Side-chain changes in a minibinder against ribosomal silencing factor RsfS

The binder covered a surface of RsfS, a protein from Alphaproteobacteria, where several strands met a helical stretch rich in aromatic and aliphatic side chains, with polar loops around the edge. Every structure and outcome described here was computed, so the gains and losses in binding are predictions with no measured affinities behind them.

Target sequence: MPKNHFLSLILETLKNDKAENTVAIDLNGKTNIADYMVITSGSSRRKIIAMAEHLQKTIKSTGIKKISVEGGAECDWVLLDAGDIIIHLFRPEIRDFYKLEKIWMTPQSKIVEGSNHQ

Starting binder, 66 residues: QLYKRENIDHLKKNKKKVPPSQKSAVRYFIKLLKRMVSKMEESGKYSKEDIEAAKELKNVFEEKLN

Computed backbone of the complex, before any changes:
């Protein structure tokens, strides 16, 4: 699947699940761990787990057979590695502590601002 | 610079250990950072400063996990 379509599918899935403050960062020229990093928030651990499960199903439907998922029912941070895209699902306070998006994000590399502010 | 030093320094300053609820994500993220540093060094396309910043980021997370 083309990278732009894959990113759009992930972002649409998160929007439909009402993920909070979603950002996508173009990592080209910054780091080589993936093409994009997606960072978003869920208001509860249950919501984060549900979003992670929906993302897994959606990603697998594109033909990707291997996805790494770290974190579980008791976790404040779920990490999904879909190869070209790495996705972080955080409780808001944990996101604010790590500030991962601020390591690589510049005005030029930011693709999406969270839709929940509209 | 590819990295904002302020963000790395923020994480370094806070000595709080990773709680159990975050350990698996942190371990995996460290694995990603190790691969990142290795590929940066192998490519020859990155400045010494950018490679050192990437290494510092990795070390910060490793220290929090201990």
């Amino acid at each position: 699947m083309p990278k732009n379509h894959f990113l759009s599918l992930i972002l649409e899935t998160l929007k439909n699940d009402k993920a909070e403050n979603t950002v996508a960062i173009d990592l080209n020229g910054k780091t080589n761990i993936a093409d994009y990093m997606v960072i978003t928030s869920g208001s509860s651990r249950r919501k984060i787990i549900a979003m992670a499960e929906h993302l897994q199903k959606t990603i697998k439907s594109t033909g990707i057979k291997k996805i790494s998922v770290e974190g579980g029912a008791e976790c404040d941070w779920v990490l999904l590695d879909a190869g070209d895209i790495i996705i972080h699902l955080f409780r808001p306070e944990i996101r604010d502590f790590y500030k991962l998006e601020k390591i690589w994000m510049t005005p030029q590399s930011k693709i999406v601002e969270g839709s929940n502010h509209q | 610079q590819l990295y904002k030093r302020e963000n790395i320094d923020h994480l370094k300053k806070n000595k709080k250990k990773v709680p159990p609820s975050q350990k698996s994500a942190v371990r995996y993220f460290i694995k990603l950072l190790k691969r990142m540093v290795s590929k940066m060094e192998e490519s020859g396309k990155y400045s010494k400063e950018d490679i050192e910043a990437a290494k510092e980021l990795k070390n910060v997370f490793e220290e929090k996990l201990n």

In the starting model, the binder's second helix lay across the target's strands, with Ala25 and Val26 against target Trp77 and Phe29 among target Leu79, His88, Leu100 and Trp104. The binder's opening loop and its first and third helices met the target's helical stretch from Phe97 to Trp104. Each design below altered the running best, initially this starting binder, and was compared with it.

1. A25K brought a large predicted loss. Ala25, in the binder's second helix, had rested its methyl group on target Trp77. Lysine kept that contact, hydrogen-bonded to the Trp77 backbone and extended to target Glu70 and Gly71, while binder Ser21 lost its hydrogen bonds to target Asp76. The long, charged side chain may have been hard to accommodate where the helix lay close to the target. The change was dropped.

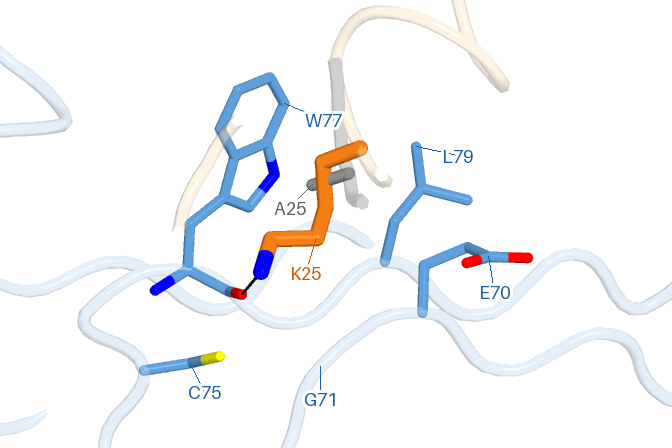
A25K is shown near target Glu70, Gly71 and Trp77, with the old side chain gray, the new one orange and the target's residues blue. These views use one predicted model apiece and draw its polar contacts as dashes; the description keeps to bonds found in a majority of the models.

2. F29E/K64E gave a predicted loss. The ring of binder Phe29 had sat among target Leu79, His88, Leu100 and Trp104, which glutamate only grazed. Binder Lys64, in the third helix, had brushed target Phe97, and its replacement made no lasting contact. Exchanging an aromatic ring for a carboxylate in a largely nonpolar pocket was the likelier cause, although it was not tested alone. Neither change was kept.

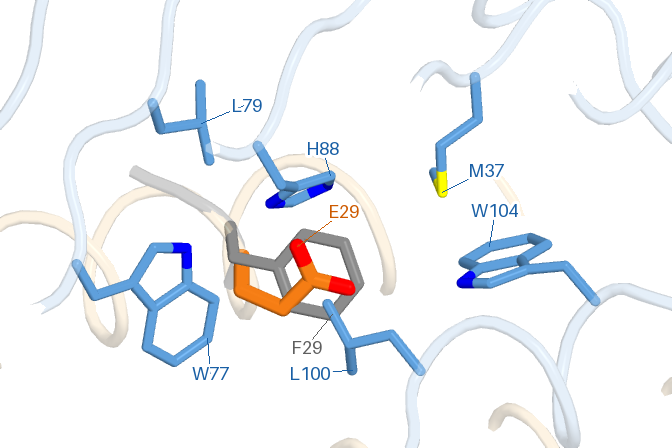
F29E is shown with target Leu79, His88, Leu100 and Trp104.

3. With A25M/K64E, predicted binding was about level. Methionine reached beyond alanine's contact with target Trp77 to Glu70 and Leu79, and this time binder Glu64 lay against target Tyr98 and hydrogen-bonded to it. Binder Ser21 again lost its bonds to target Asp76, so their loss was not always costly overall. A flexible, uncharged side chain seemed tolerable at position 25, though Glu64 could have masked a penalty. The running best stood.

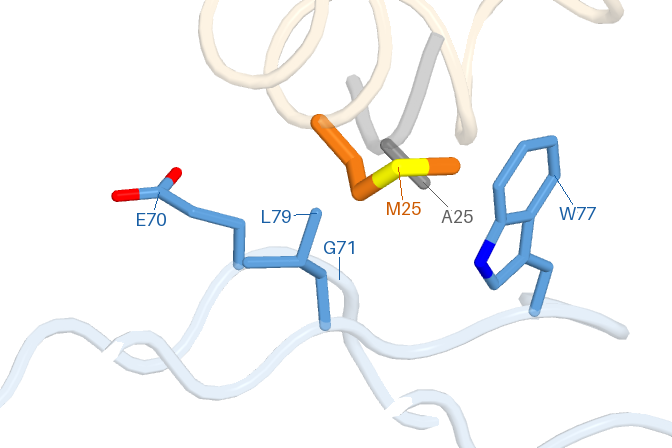
A25M is shown with target Glu70, Gly71, Trp77 and Leu79.

4. N14E made no appreciable predicted difference. Asn14, in the loop after the binder's first helix, had lain against target Phe97, and glutamate did the same. The contact apparently did not depend on a neutral amide, and asparagine was retained.

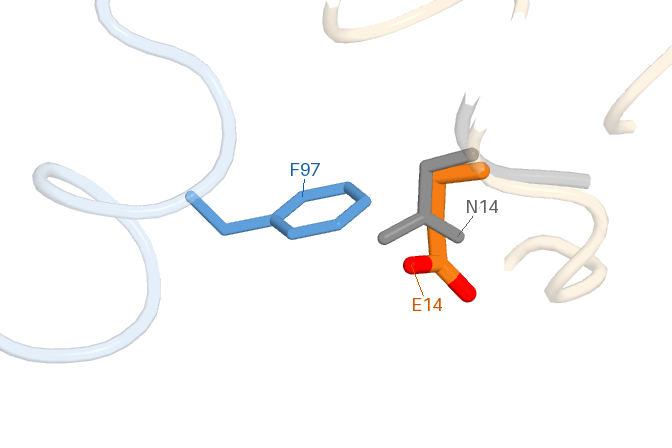
N14E is shown beside target Phe97.

5. L2M was also neutral in the prediction. Both side chains, near the binder's amino terminus, rested on target Lys30, whose hydrocarbon stem can support either kind of nonpolar group. Binder Phe29 lost contact with target Leu79 without evident cost. Methionine was not adopted.

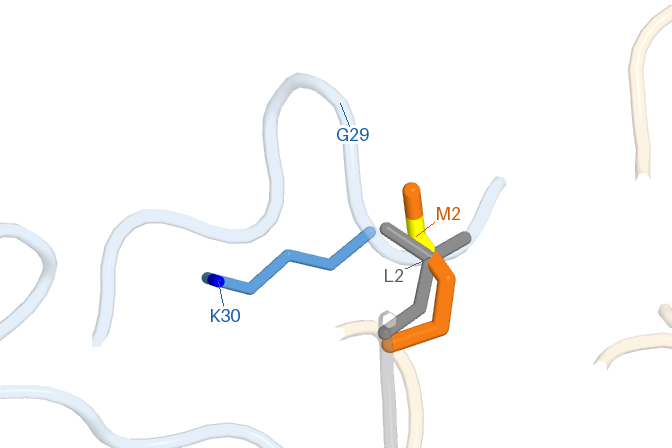
L2M is shown with target Gly29 and Lys30.

6. N7H left predicted binding essentially unchanged. Asn7, in the binder's first helix, had touched target Lys102 and Ile103 and hydrogen-bonded to the Lys102 backbone. Histidine preserved the packing, added target Lys99 and bonded instead to the backbone of Tyr98 and Lys99. One polar side chain seemed able to stand in for another along this exposed main chain, and Asn7 stayed.

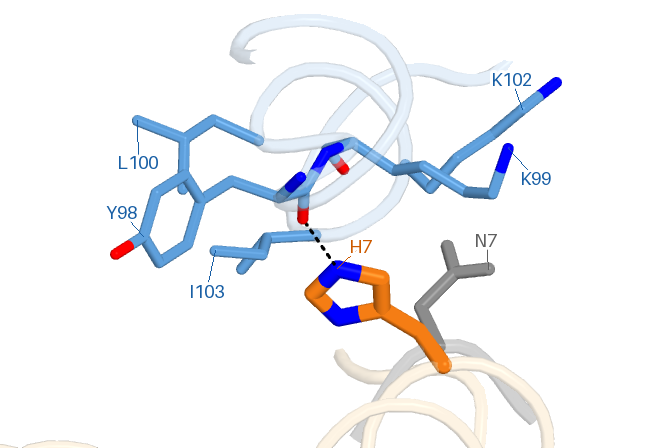
N7H is shown with target Tyr98, Lys99, Lys102 and Ile103.

7. A large predicted loss followed A25F. Where alanine had met only target Trp77, the ring also pressed on Glu70, Gly71 and Val78. Binder Gln22 came off Trp77, and binder Ser21 and His10 lost hydrogen bonds to the target's backbone. Phenylalanine and lysine had both reached Gly71, whereas methionine had not, suggesting a confined site in which extra contacts could reflect crowding. Alanine was kept.

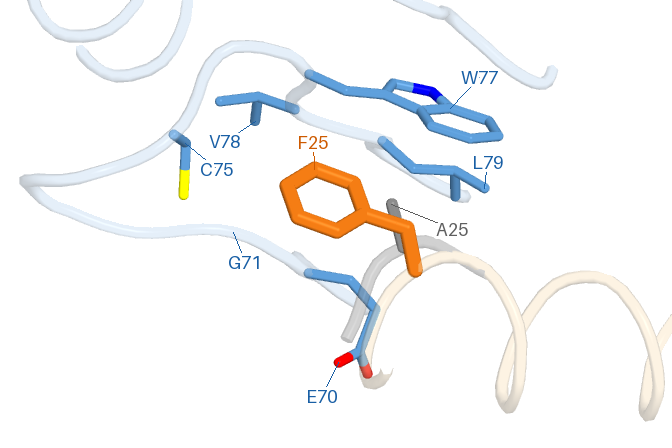
A25F is shown with target Glu70, Gly71, Trp77 and Val78.

8. K4V produced neither gain nor loss in the prediction. Lys4, in the binder's opening loop, had only skimmed target Lys102, Ile103 and Met105, whereas valine settled on Ile103. However, binder Leu2 left target Lys30, and binder Tyr3 moved from target Ile103 and Trp104 to Thr106. The loop appeared to have traded one set of contacts for another, and the change was set aside.

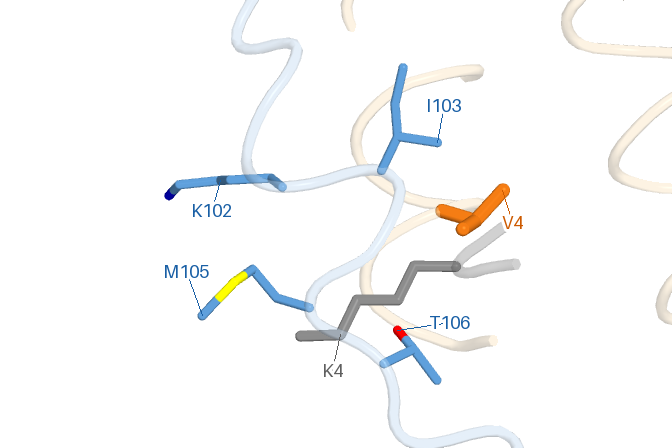
K4V is shown with target Lys102, Ile103, Met105 and Thr106.

9. For L57F, the predicted outcome was about the same as for the running best. Leucine and phenylalanine both lay against target Ile103 and Trp104 from the binder's third helix. This nonpolar patch evidently accepted an aromatic ring without rewarding it, so Leu57 remained.

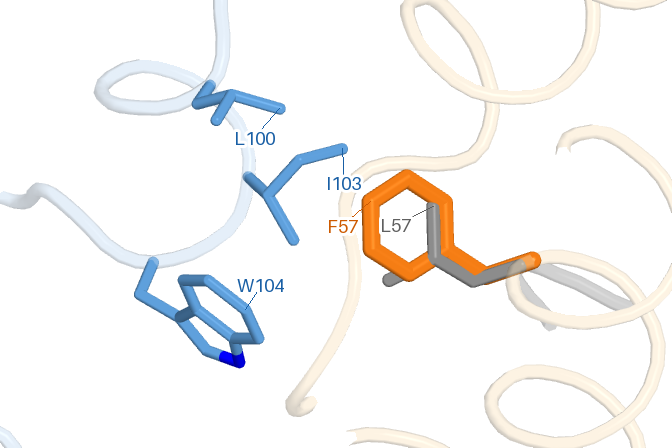
L57F is shown with target Leu100, Ile103 and Trp104.

10. L11M/Y46L resulted in a predicted loss. Leu11, in the binder's first helix, had rested on target Tyr98, but methionine lay on Ile103 instead. Binder Tyr46, in a loop, had lightly touched target Lys30 and Asn32, and leucine there had no stable partner. Binder His10 and Ser21 also lost hydrogen bonds to the target's backbone. Branched leucine may have fitted the aromatic surface better than methionine, but the two changes could not be separated, and both were dropped.

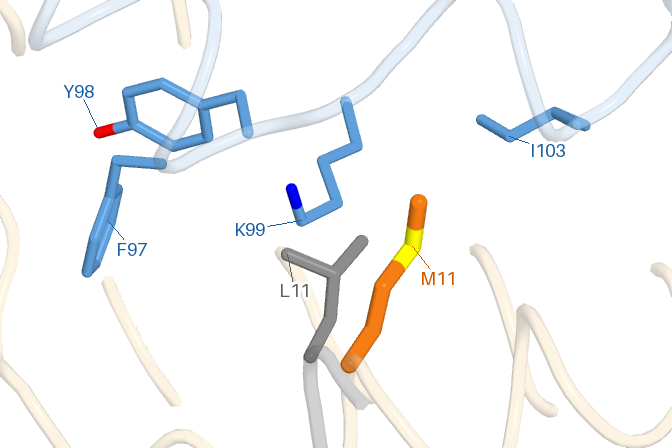
L11M is shown with target Phe97, Tyr98, Lys99 and Ile103.

11. Y3L yielded a predicted gain. Like tyrosine, leucine in the binder's opening loop lay against target Ile103 and Trp104, and farther away binder Ser21 gained packing on target Cys75 and Asp76. A compact, wholly nonpolar side chain may have suited the patch better than a phenol, although the unchanged local partners left the reason uncertain. This design became the running best.

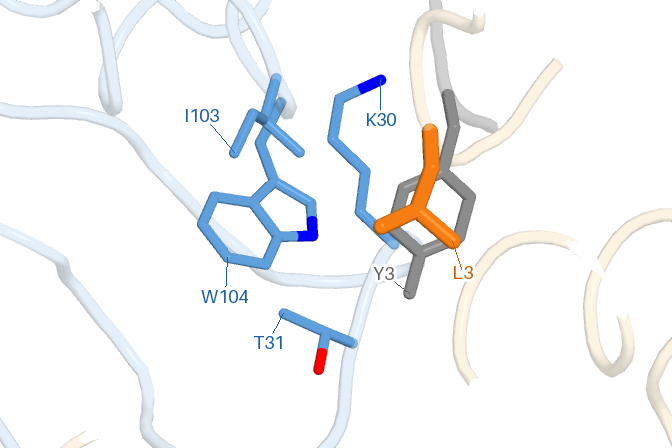
Y3L is shown with target Lys30, Thr31, Ile103 and Trp104.

12. S24K had little predicted effect. Ser24, early in the binder's second helix, had hydrogen-bonded to the backbone of target Gly71, while lysine simply lay against that residue. It formed no salt bridge with nearby target Glu70. The serine bond seemed replaceable, but lysine offered no advantage and was not kept.

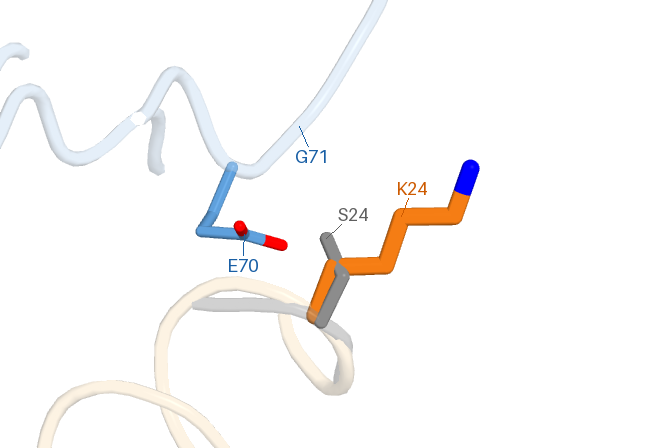
S24K is shown with target Glu70 and Gly71.

13. A predicted gain came with H10R/Q22E. In the binder's first helix, His10 had hydrogen-bonded to the backbone of target Phe97; arginine bonded to that of both Phe97 and Tyr98 and lay along target Lys99. Glu22, in the loop before the binder's second helix, kept glutamine's packing on target Ile94 and Tyr98 and its hydrogen bond to Tyr98. It also touched target Trp77, though it brought a negative charge close to target Asp76. Binder Ser24 gained a bond to target Glu70. Arginine's reach and hydrogen-bond donors plausibly helped, but neither change was isolated. Both were carried forward.

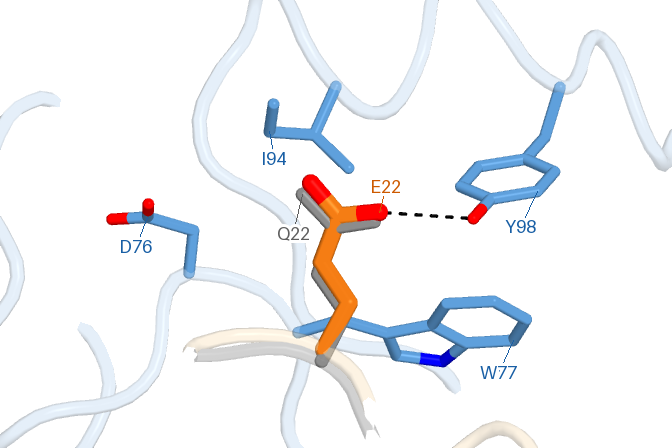
Q22E is shown with target Asp76, Trp77, Ile94 and Tyr98.

14. L2V/V26A registered a predicted gain. Each change shortened a side chain while keeping its partner: binder Val2 still touched target Lys30, and binder Ala26 still met target Trp77. Binder Leu11 gained contact with target Phe97, and binder Phe61 with target Leu100. Less bulk against Trp77 may have let the helices settle more snugly, though the credit belonged to the pair. This design became the running best.

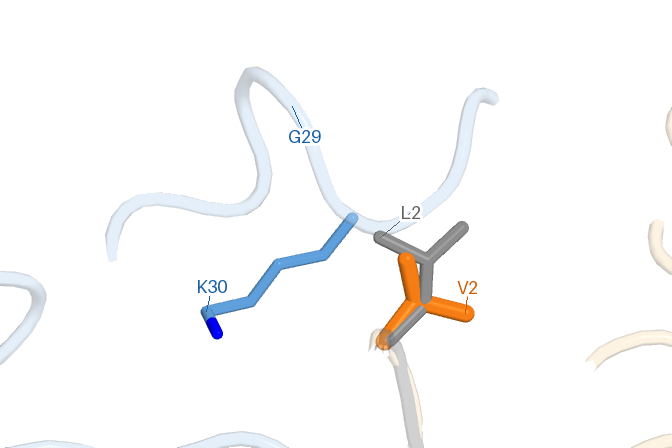
L2V is shown with target Gly29 and Lys30.

15. K16Y scarcely moved the predicted binding. Lys16, in the loop between the binder's first two helices, had by now come to rest on target Phe97, and tyrosine took over that contact. Binder Leu11 lost its packing on target Tyr98, perhaps offsetting any benefit from pairing aromatic rings. Lysine was retained.

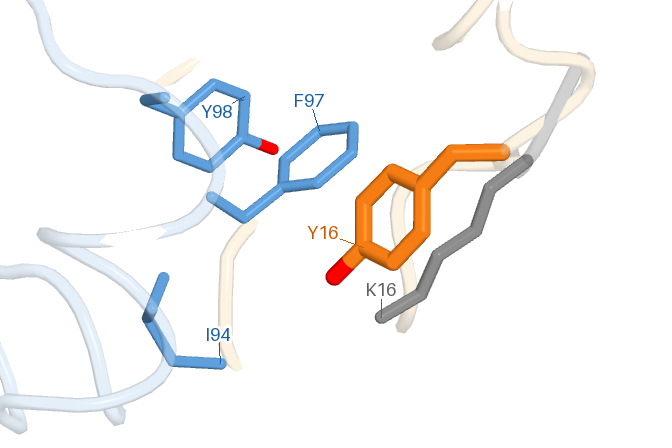
K16Y is shown with target Ile94, Phe97 and Tyr98.

16. L11Q led to a large predicted loss. Binder Leu11 had covered target Phe97 and Tyr98, and glutamine exchanged that packing for a hydrogen bond to the Tyr98 backbone. Binder Asn7 shifted its bonds from the backbone of target Tyr98 and Lys99 to that of Lys102, and binder Lys4 left target Ile103. A polar amide was probably a poor substitute for hydrocarbon against these rings. Like methionine earlier, it packed against neither of them, and it was discarded.

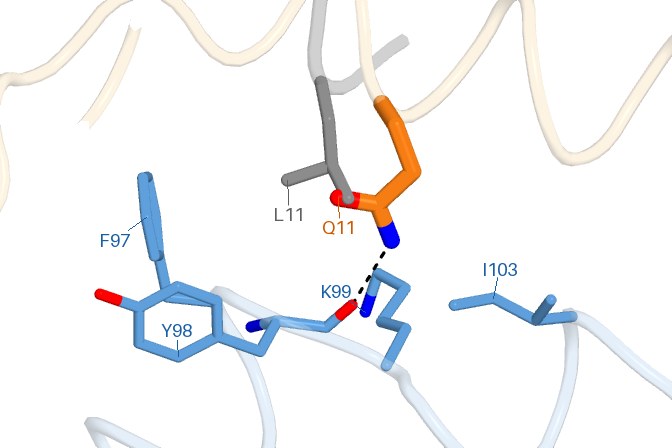
L11Q is shown with target Phe97, Tyr98, Lys99 and Ile103.

17. L3F/Y28R came out roughly even in the prediction. Binder Phe3 kept leucine's contact with target Trp104 but not with Ile103, and binder Val2 gained a backbone hydrogen bond to target Met105. In the binder's second helix, Tyr28 had lain across target Ser68, Glu70, Leu79 and Asp81, hydrogen-bonding to Ser68 and Asp81. Arginine gave up Ser68, kept the other packing and formed a salt bridge with Asp81. A positive charge seemed compatible with this acidic edge, although opposing effects of the two changes could have cancelled. Neither was adopted.

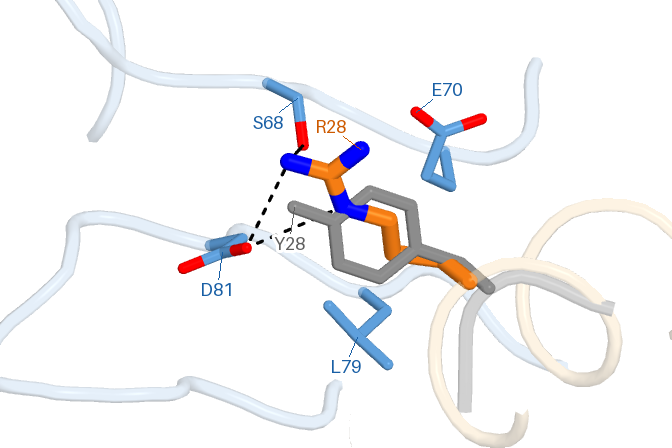
Y28R is shown with target Ser68, Glu70, Leu79 and Asp81.

The best design overall was design 14, which carried L2V/Y3L/H10R/Q22E/V26A. It showed a large predicted gain over the starting binder, and its interface was modelled with confidence.

Final binder: QVLKRENIDRLKKNKKKVPPSEKSAARYFIKLLKRMVSKMEESGKYSKEDIEAAKELKNVFEEKLN

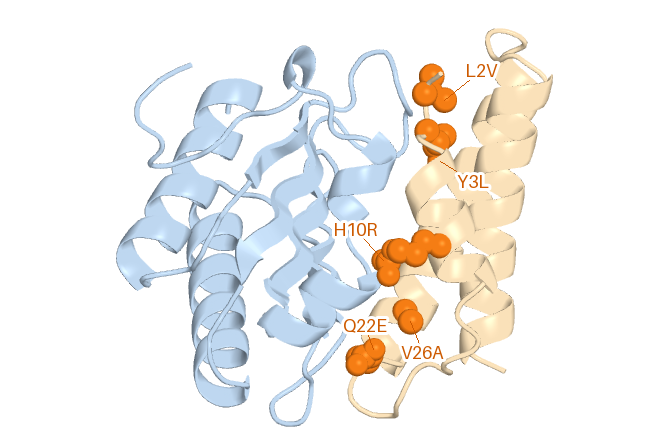
The whole final complex is shown with the target pale blue, the binder pale orange and the side chains that differ from the start as orange spheres.

The predictions favored a well-fitted nonpolar core. Binder Leu11 covered target Phe97 and Tyr98, and binder Phe29 filled the pocket formed by target Trp77, Leu79, His88, Leu100 and Trp104. Target Ile103 and Trp104 were met by leucine at binder position 3, preferred to tyrosine, and by leucine or phenylalanine at 57. Alanines at binder positions 25 and 26 suited the close approach to target Trp77, although Ala26 was tested only together with Val2. Binder Leu32, Met36 and Phe61 extended the nonpolar contact but were never varied.

Around this core, the predictions favored polar side chains able to reach the target's backbone and edge: asparagine or histidine at binder position 7, Arg10 and Glu22 as a pair, and tyrosine or possibly arginine at 28, facing target Asp81. Binder positions 4, 14, 16 and 24 tolerated the substitutions tried. The choices to avoid, by these predictions, were lysine or phenylalanine at 25, a polar residue such as glutamine at 11 and, less certainly, methionine at 11 or a negative charge at 29.